User: Which surface does this nanobody cover on its target, a peptidase S26 domain-containing protein from Alphaproteobacteria?

Target: MARGSLIFFEPPGSPLLDKHFGEGPHLFGKRVLGLPGDVVSHEGAQVRVNGRVVGTRLEQTRLGLRLSPGPEGLIPRGCYYVGSDHPRGFDSRYAEVGFACSGQILGSGRAIL

Starting binder: EVQLVESGGGLVQPGRSLTLSCAASGFTVGNYLMGWYRQAPGKQRELVAAIYGGEVVDIDSVRGRFTISRDNAKNSIYLQMNSLRPEDTALYYCARLDPDGGIFSFTPYWGQGTQVTVSS

Predicted complex (target, then binder):
């Protein structure tokens, strides 16, 4: 798994996901922004991986459901910080997604060229 | 109007191959994350292949057997299914997906599906 890889994974089930996408299971496609051993930190609403900003957290979804800060510290072996630079991305910046770990990953992208 | 029309399903013997097609209208397939899903009776829909830009996503459950492709001139995607097994029997759906949404900002667009039955 390389930084920038597209992965498809199954986030933990939650009422928040069901309310926005219907009943699960749900499948997300996201980019790998943090690898095992990288350090995740939050500075205010900013989320950083090895000191680089990878996203900004919002407090609520568009339906007013509360979002929680995601995990900080060392990314465990077999786990990844996933997301994008999209301002509204629902990804590892939030506890409702957390890190994407090996048992949740259904596939990874490869170039067709 | 967005439309996805799947075709190419049918009854096939185990070990054989089949190619599914999905013709899209109302949008350009090359601009979106596109996927093939399947749903067996009593089971939930599951992703079996996806394509976005110059990348394909290989799904572990069908790795090495199913290959997605895109023809931009025909605004279509395809699923090449090889070494078919009875457990591949399902209704197969083409879907337009979004690789990144805002916070819950998109809903997949689905086709009607095409039935694949693998039986000895």
């Amino acid at each position: 798994m390389a930084r920038g890889s597209l992965i498809f994974f199954e986030p933990p089930g939650s009422p928040l996901l069901d309310k926005h996408f219907g009943e699960g299971p749900h499948l997300f496609g996201k980019r790998v922004l943090g690898l095992p051993g990288d350090v995740v930190s939050h500075e205010g609403a900013q989320v950083r991986v090895n000191g680089r900003v990878v996203g900004t957290r919002l407090e609520q979804t568009r339906l007013g459901l509360r979002l929680s800060p995601g995990p900080e510290g060392l990314i465990p072996r077999g786990c990844y910080y996933v997301g994008s630079d999209h301002p509204r991305g629902f990804d590892s910046r939030y506890a409702e997604v957390g890190f994407a770990c090996s048992g949740q990953i259904l596939g990874s992208g490869r170039a067709i060229l | 109007e967005v439309q996805l029309v799947e075709s190419g399903g049918g009854l096939v013997q185990p070990g054989r191959s089949l190619t599914l097609s999905c013709a899209a209208s109302g949008f350009t397939v090359g601009n979106y994350l596109m996927g093939w899903y399947r749903q067996a009776p009593g089971k939930q829909r599951e992703l079996v292949a996806a394509i976005y830009g110059g990348e394909v996503v290989d799904i572990d459950s069908v790795r090495g057997r199913f290959t997605i492709s895109r023809d931009n001139a025909k605004n279509s995607i395809y699923l090449q299914m090889n070494s078919l097994r009875p457990e591949d029997t399902a209704l197969y759906y083409c879907a337009r997906l979004d690789p990144d949404g805002g916070i819950f900002s998109f809903t997949p667009y689905w086709g009607q599906g095409t039935q694949v039955t693998v039986s000895s």

Model: It covers a largely hydrophobic patch of strands and loops. CDR2 pairs backbone to backbone with target S108, R110 and I112, several binder side chains surround target F8, and CDR3 reaches target F21 and F90. All structures and outcomes here are computed, with no experimental check. Numbering is sequential along each chain, not an antibody scheme.

User: Each step is compared with the parent sequence, the best so far. What does D58L+F104H do?

Model: It is predicted to be harmless, and the parent sequence stays. Binder position 58 loses its salt bridge to target R110 and backbone bond to S108. The pose shifts, and position 104 trades target F21, T61 and F90 for H86. A new hydrogen bond from binder D100 to target K30 may compensate.

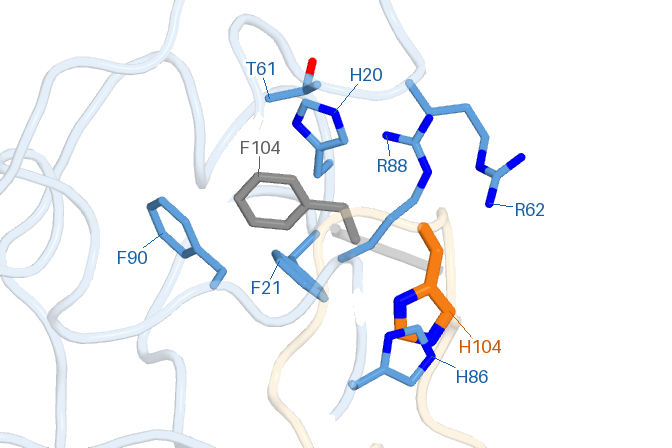
F104H, old side chain gray and new orange, with target residues including F21, H86 and F90 in blue. Each close-up shows one of several predicted models, with close polar atoms joined by dashes; the discussion ignores those that don't recur across predictions.

User: And L33I+V56W?

Model: This scores below the parent sequence. Binder L33 normally touches target F8, while V56 lies against target R110 and I112. The variant has no reliable pose, and neither substitution can be blamed alone.

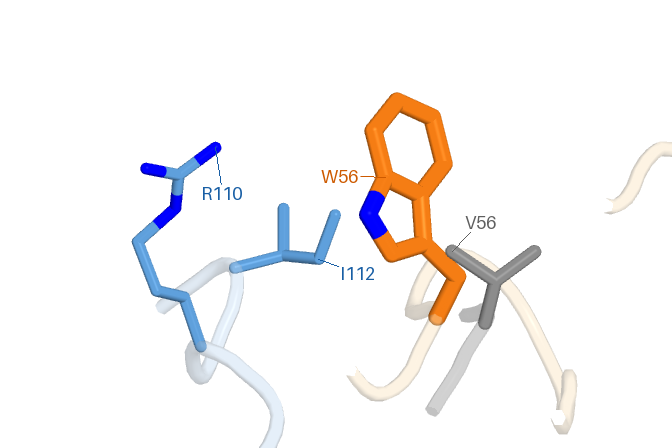
V56W with target R110 and I112.

User: What about V56E+V57Q+F104T+S105E?

Model: It is expected to reduce affinity. Three hydrophobic side chains that cover target residues such as I112, F8 and F21 become polar, which may explain why no dependable complex emerges.

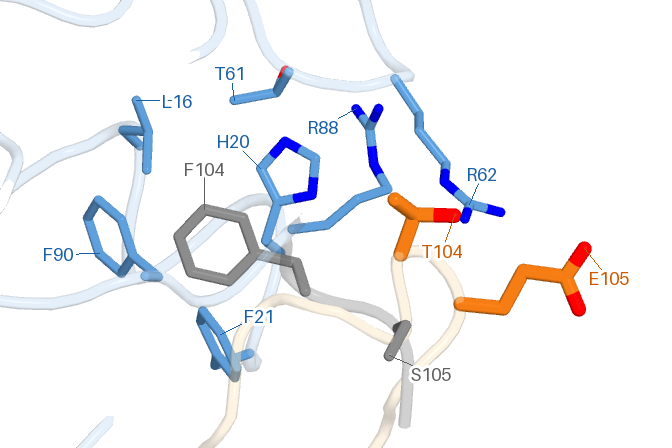
F104T+S105E with target F21, T61, R62 and F90.

User: How does V57E fare?

Model: It is predicted to be very harmful. The valine sits against target L6, F8, G107 and S108. Glutamate leaves the pose uncertain, probably because burying a charge there is costly.

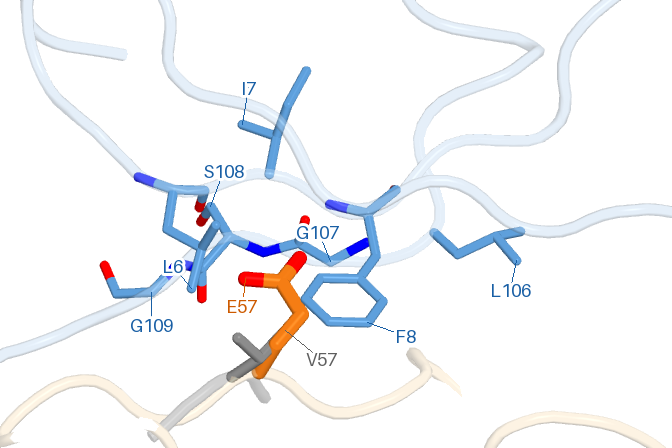
V57E laid onto the earlier pose, with target L6, F8 and G107.

User: And V57A?

Model: It scores about level with the parent sequence and is not kept. Alanine retains only the contact with target F8, while binder I103 gains target F21. A small nonpolar group apparently suffices.

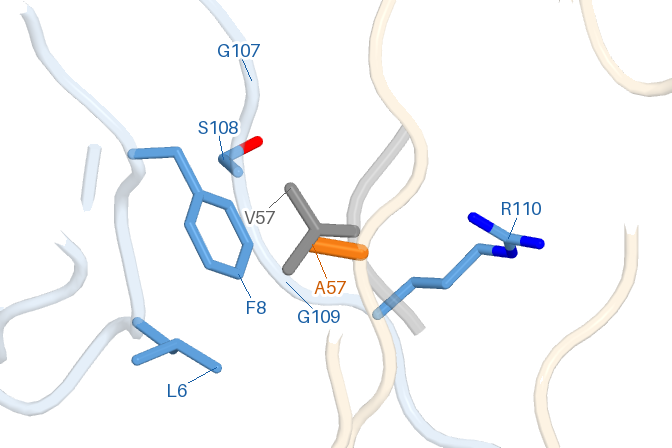
V57A with target L6, F8 and S108.

User: What of V57Y?

Model: Tyrosine is predicted to be harmful. The binder cannot be placed reliably, suggesting that valine's space between target F8 and G107 is too tight for a ring.

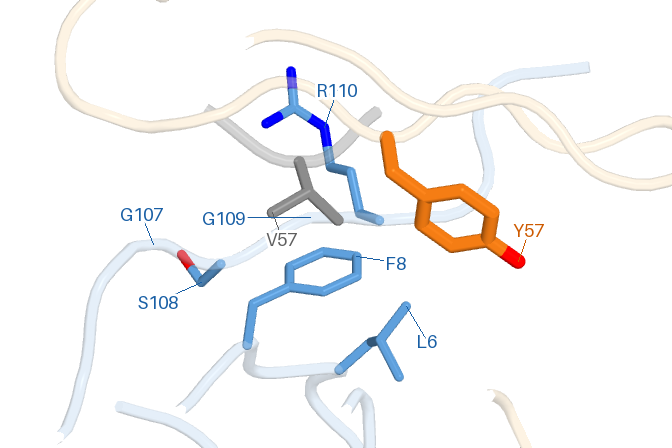
V57Y with target F8, G107 and S108.

User: What does L33W do?

Model: Reduced affinity is expected. Leucine's contact with target F8 gives way to an uncertain pose, perhaps because tryptophan crowds the interface.

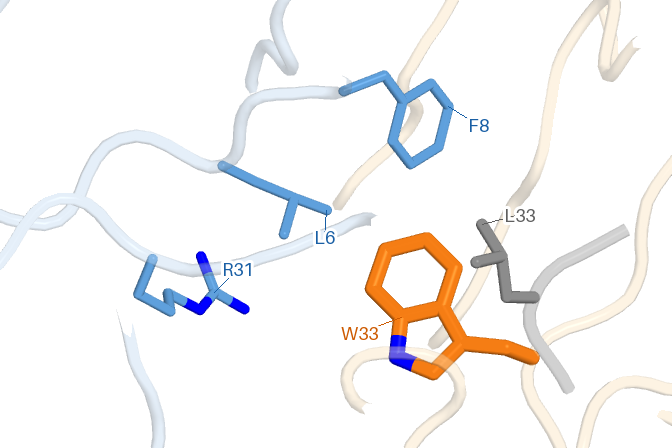
L33W with target L6, F8 and R31.

User: And S105P?

Model: This step is predicted to be helpful and becomes the parent sequence. Serine only grazes target R62, and proline only grazes target H20. Nearby, however, binder D100 gains target K30 and H86, and binder F104 gains target R62. Proline restricts the backbone, so it may help by shaping CDR3.

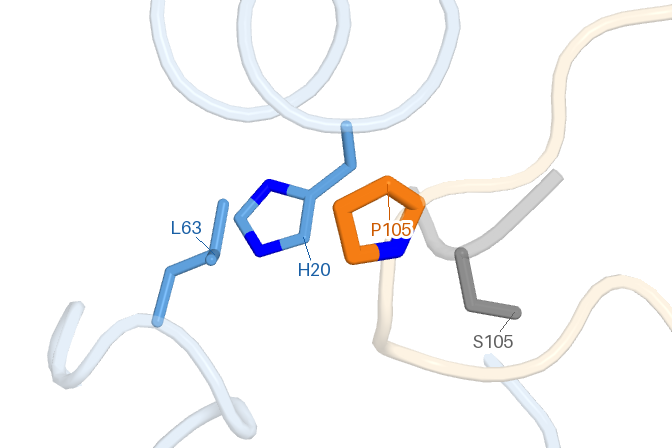
S105P with target H20 and L63, the old binder laid onto the new pose.

User: What about N31D+D58E+G101D+I103G?

Model: Little change in affinity is expected, so it is set aside. Binder E58 preserves aspartate's bonds to target S108 and R110, while positions 31 and 101 contact little or nothing. Removing the I103 side chain loses packing against target L58, T61, R88 and F90, possibly offset by binder F104 regaining target F21 and F90.

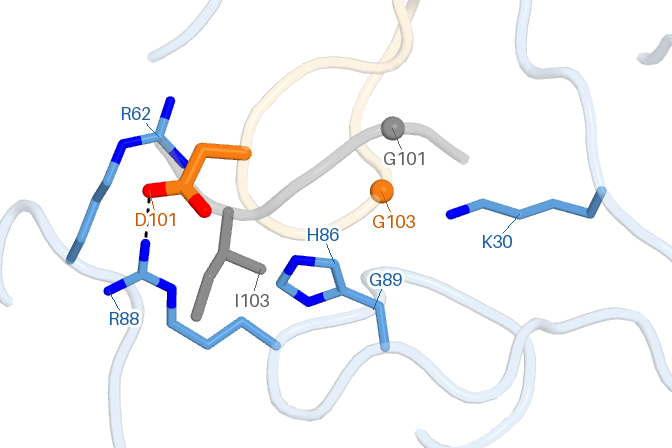
G101D+I103G with target K30, H86 and R88, the old binder laid onto the new pose.

User: How does P99D+F104G fare?

Model: It scores far above the parent sequence and replaces it. Binder position 99 still just brushes target G29, and position 104 gives up its packing on target R62. The pose shifts: binder G102 hydrogen-bonds to target K30 and S84, and binder D60 pairs with the backbone of target L106, while earlier bonds from binder D100 and I103 disappear. Glycine may let the loop settle differently, though neither substitution is tested alone.

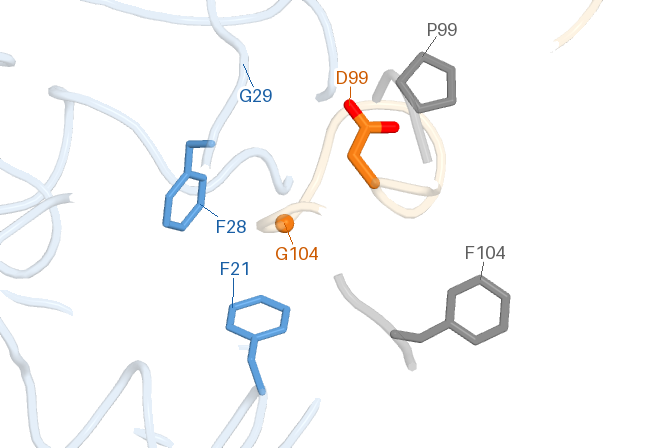
P99D+F104G with target F21, F28 and G29, the old binder laid onto the new pose.

User: And G30S+L33A+D100E+F106L?

Model: The set is expected to enhance affinity and is carried forward. Binder A33 leaves target F8, while binder Y52 now meets target L6 and F8, perhaps using the freed space. Binder L106 keeps target F8 and L27 but loses F28 and G29. Positions 30 and 100 contact little or nothing. Credit belongs to the group.

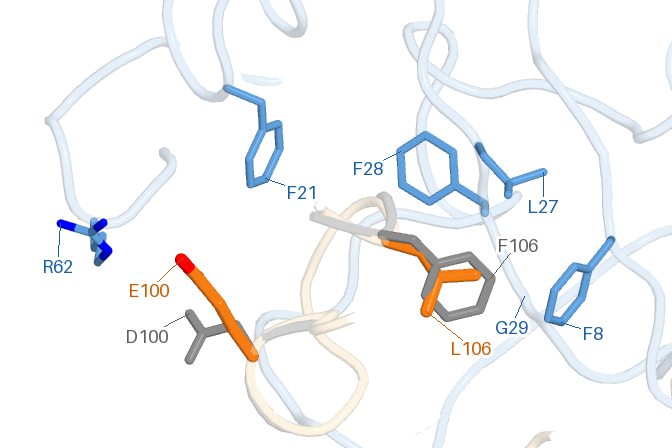
D100E+F106L with target F8, F21, L27 and F28.

User: What does G54R do?

Model: It is predicted to be harmless but is not adopted. Either residue bonds to target I112 through the backbone, and the arginine side chain adds no contact.

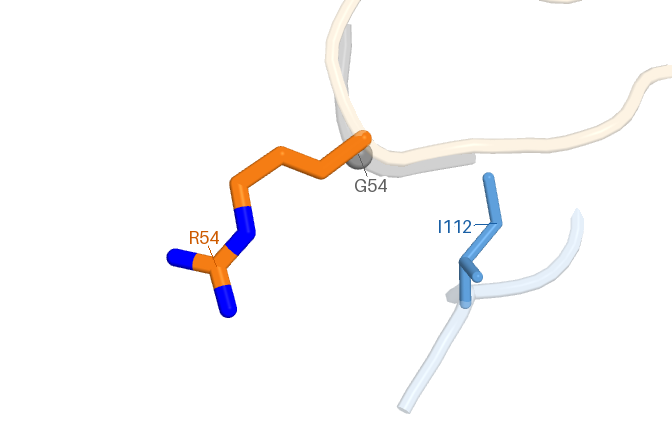
G54R with target I112.

User: And G102R?

Model: This one scores far below the parent sequence. Arginine keeps the hydrogen bond to target K30 and adds one to S84, plus a salt bridge to target D85. These contacts do not explain the drop; the loop may need glycine's flexibility.

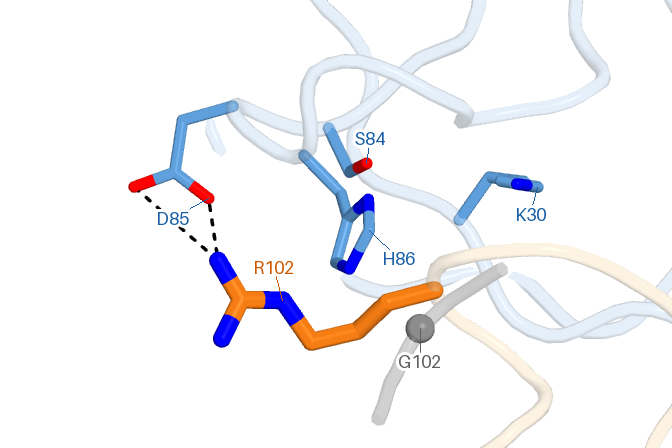
G102R with target K30, S84 and D85.

User: What about P105S?

Model: Restoring serine is predicted to be harmful. In the current pose, proline rests against target F21, H26 and F28. Serine loses H26 and probably loosens the loop.

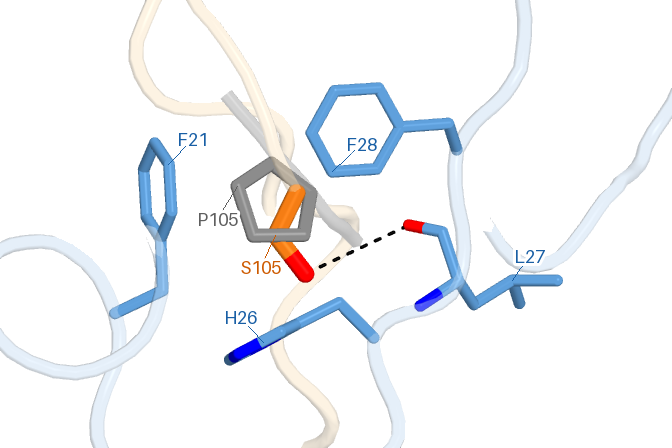
P105S with target F21, H26 and F28.

User: How does Y52S+G54N+G101E+G104F fare?

Model: It is expected to reduce affinity sharply. Binder N54 keeps the bond to target I112, E101 bonds to target H86, and F104 meets target F21. However, position 52 loses its packing on target L6 and F8, and binder I103 loses target K30, H86 and F90. The CDR3 substitutions may dislodge that isoleucine.

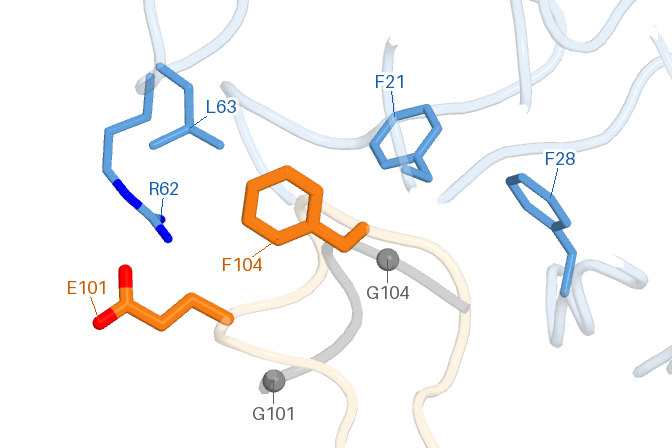
G101E+G104F with target F21, F28 and R62.

User: And Y52S alone?

Model: It scores about the same as the parent sequence, which stays. Tyrosine's packing on target L6 and F8 goes, as does the bond from binder I103 to target K30, while binder G102 gains one to target S84. The previous drop therefore probably involves the other three substitutions.

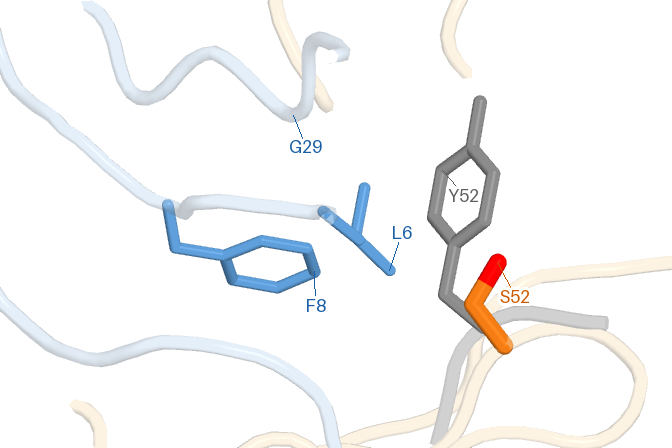
Y52S with target L6, F8 and G29.

User: Which design ranks highest overall?

Model: The one carrying G30S+L33A+P99D+D100E+F104G+S105P+F106L scores far above the start, with a confidently predicted interface.

Its sequence: EVQLVESGGGLVQPGRSLTLSCAASGFTVSNYAMGWYRQAPGKQRELVAAIYGGEVVDIDSVRGRFTISRDNAKNSIYLQMNSLRPEDTALYYCARLDDEGGIGPLTPYWGQGTQVTVSS

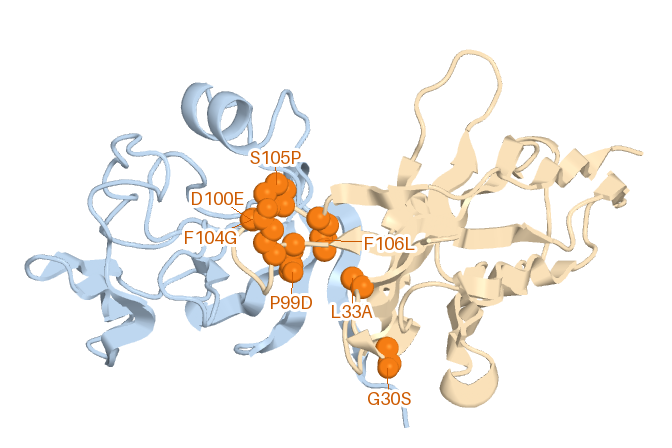
The final complex, target pale blue and binder pale orange, with side chains that differ from the start as orange spheres.

User: What does this target want from a binder?

Model: The predictions favor backbone pairing from binder positions 54, 56, 58 and 60 to target I112, R110, S108 and L106. Acidic side chains at 55 and 58 complement target R31 and R110, though the charge at 58 may be dispensable. Near target F8, they favor a small nonpolar residue at binder 57 and modest size at 33, with leucine fitting at 106.

In CDR3, the favored arrangement has glycines at 102 and 104, I103 against target H86, R88 and F90, and P105 against target F21, H26 and F28. The support is direct for 102 and 105, but comes only from combined substitutions for 104. The predictions disfavor glutamate or tyrosine at 57, tryptophan at 33, serine at 105 and arginine at 102, even though that arginine adds contacts.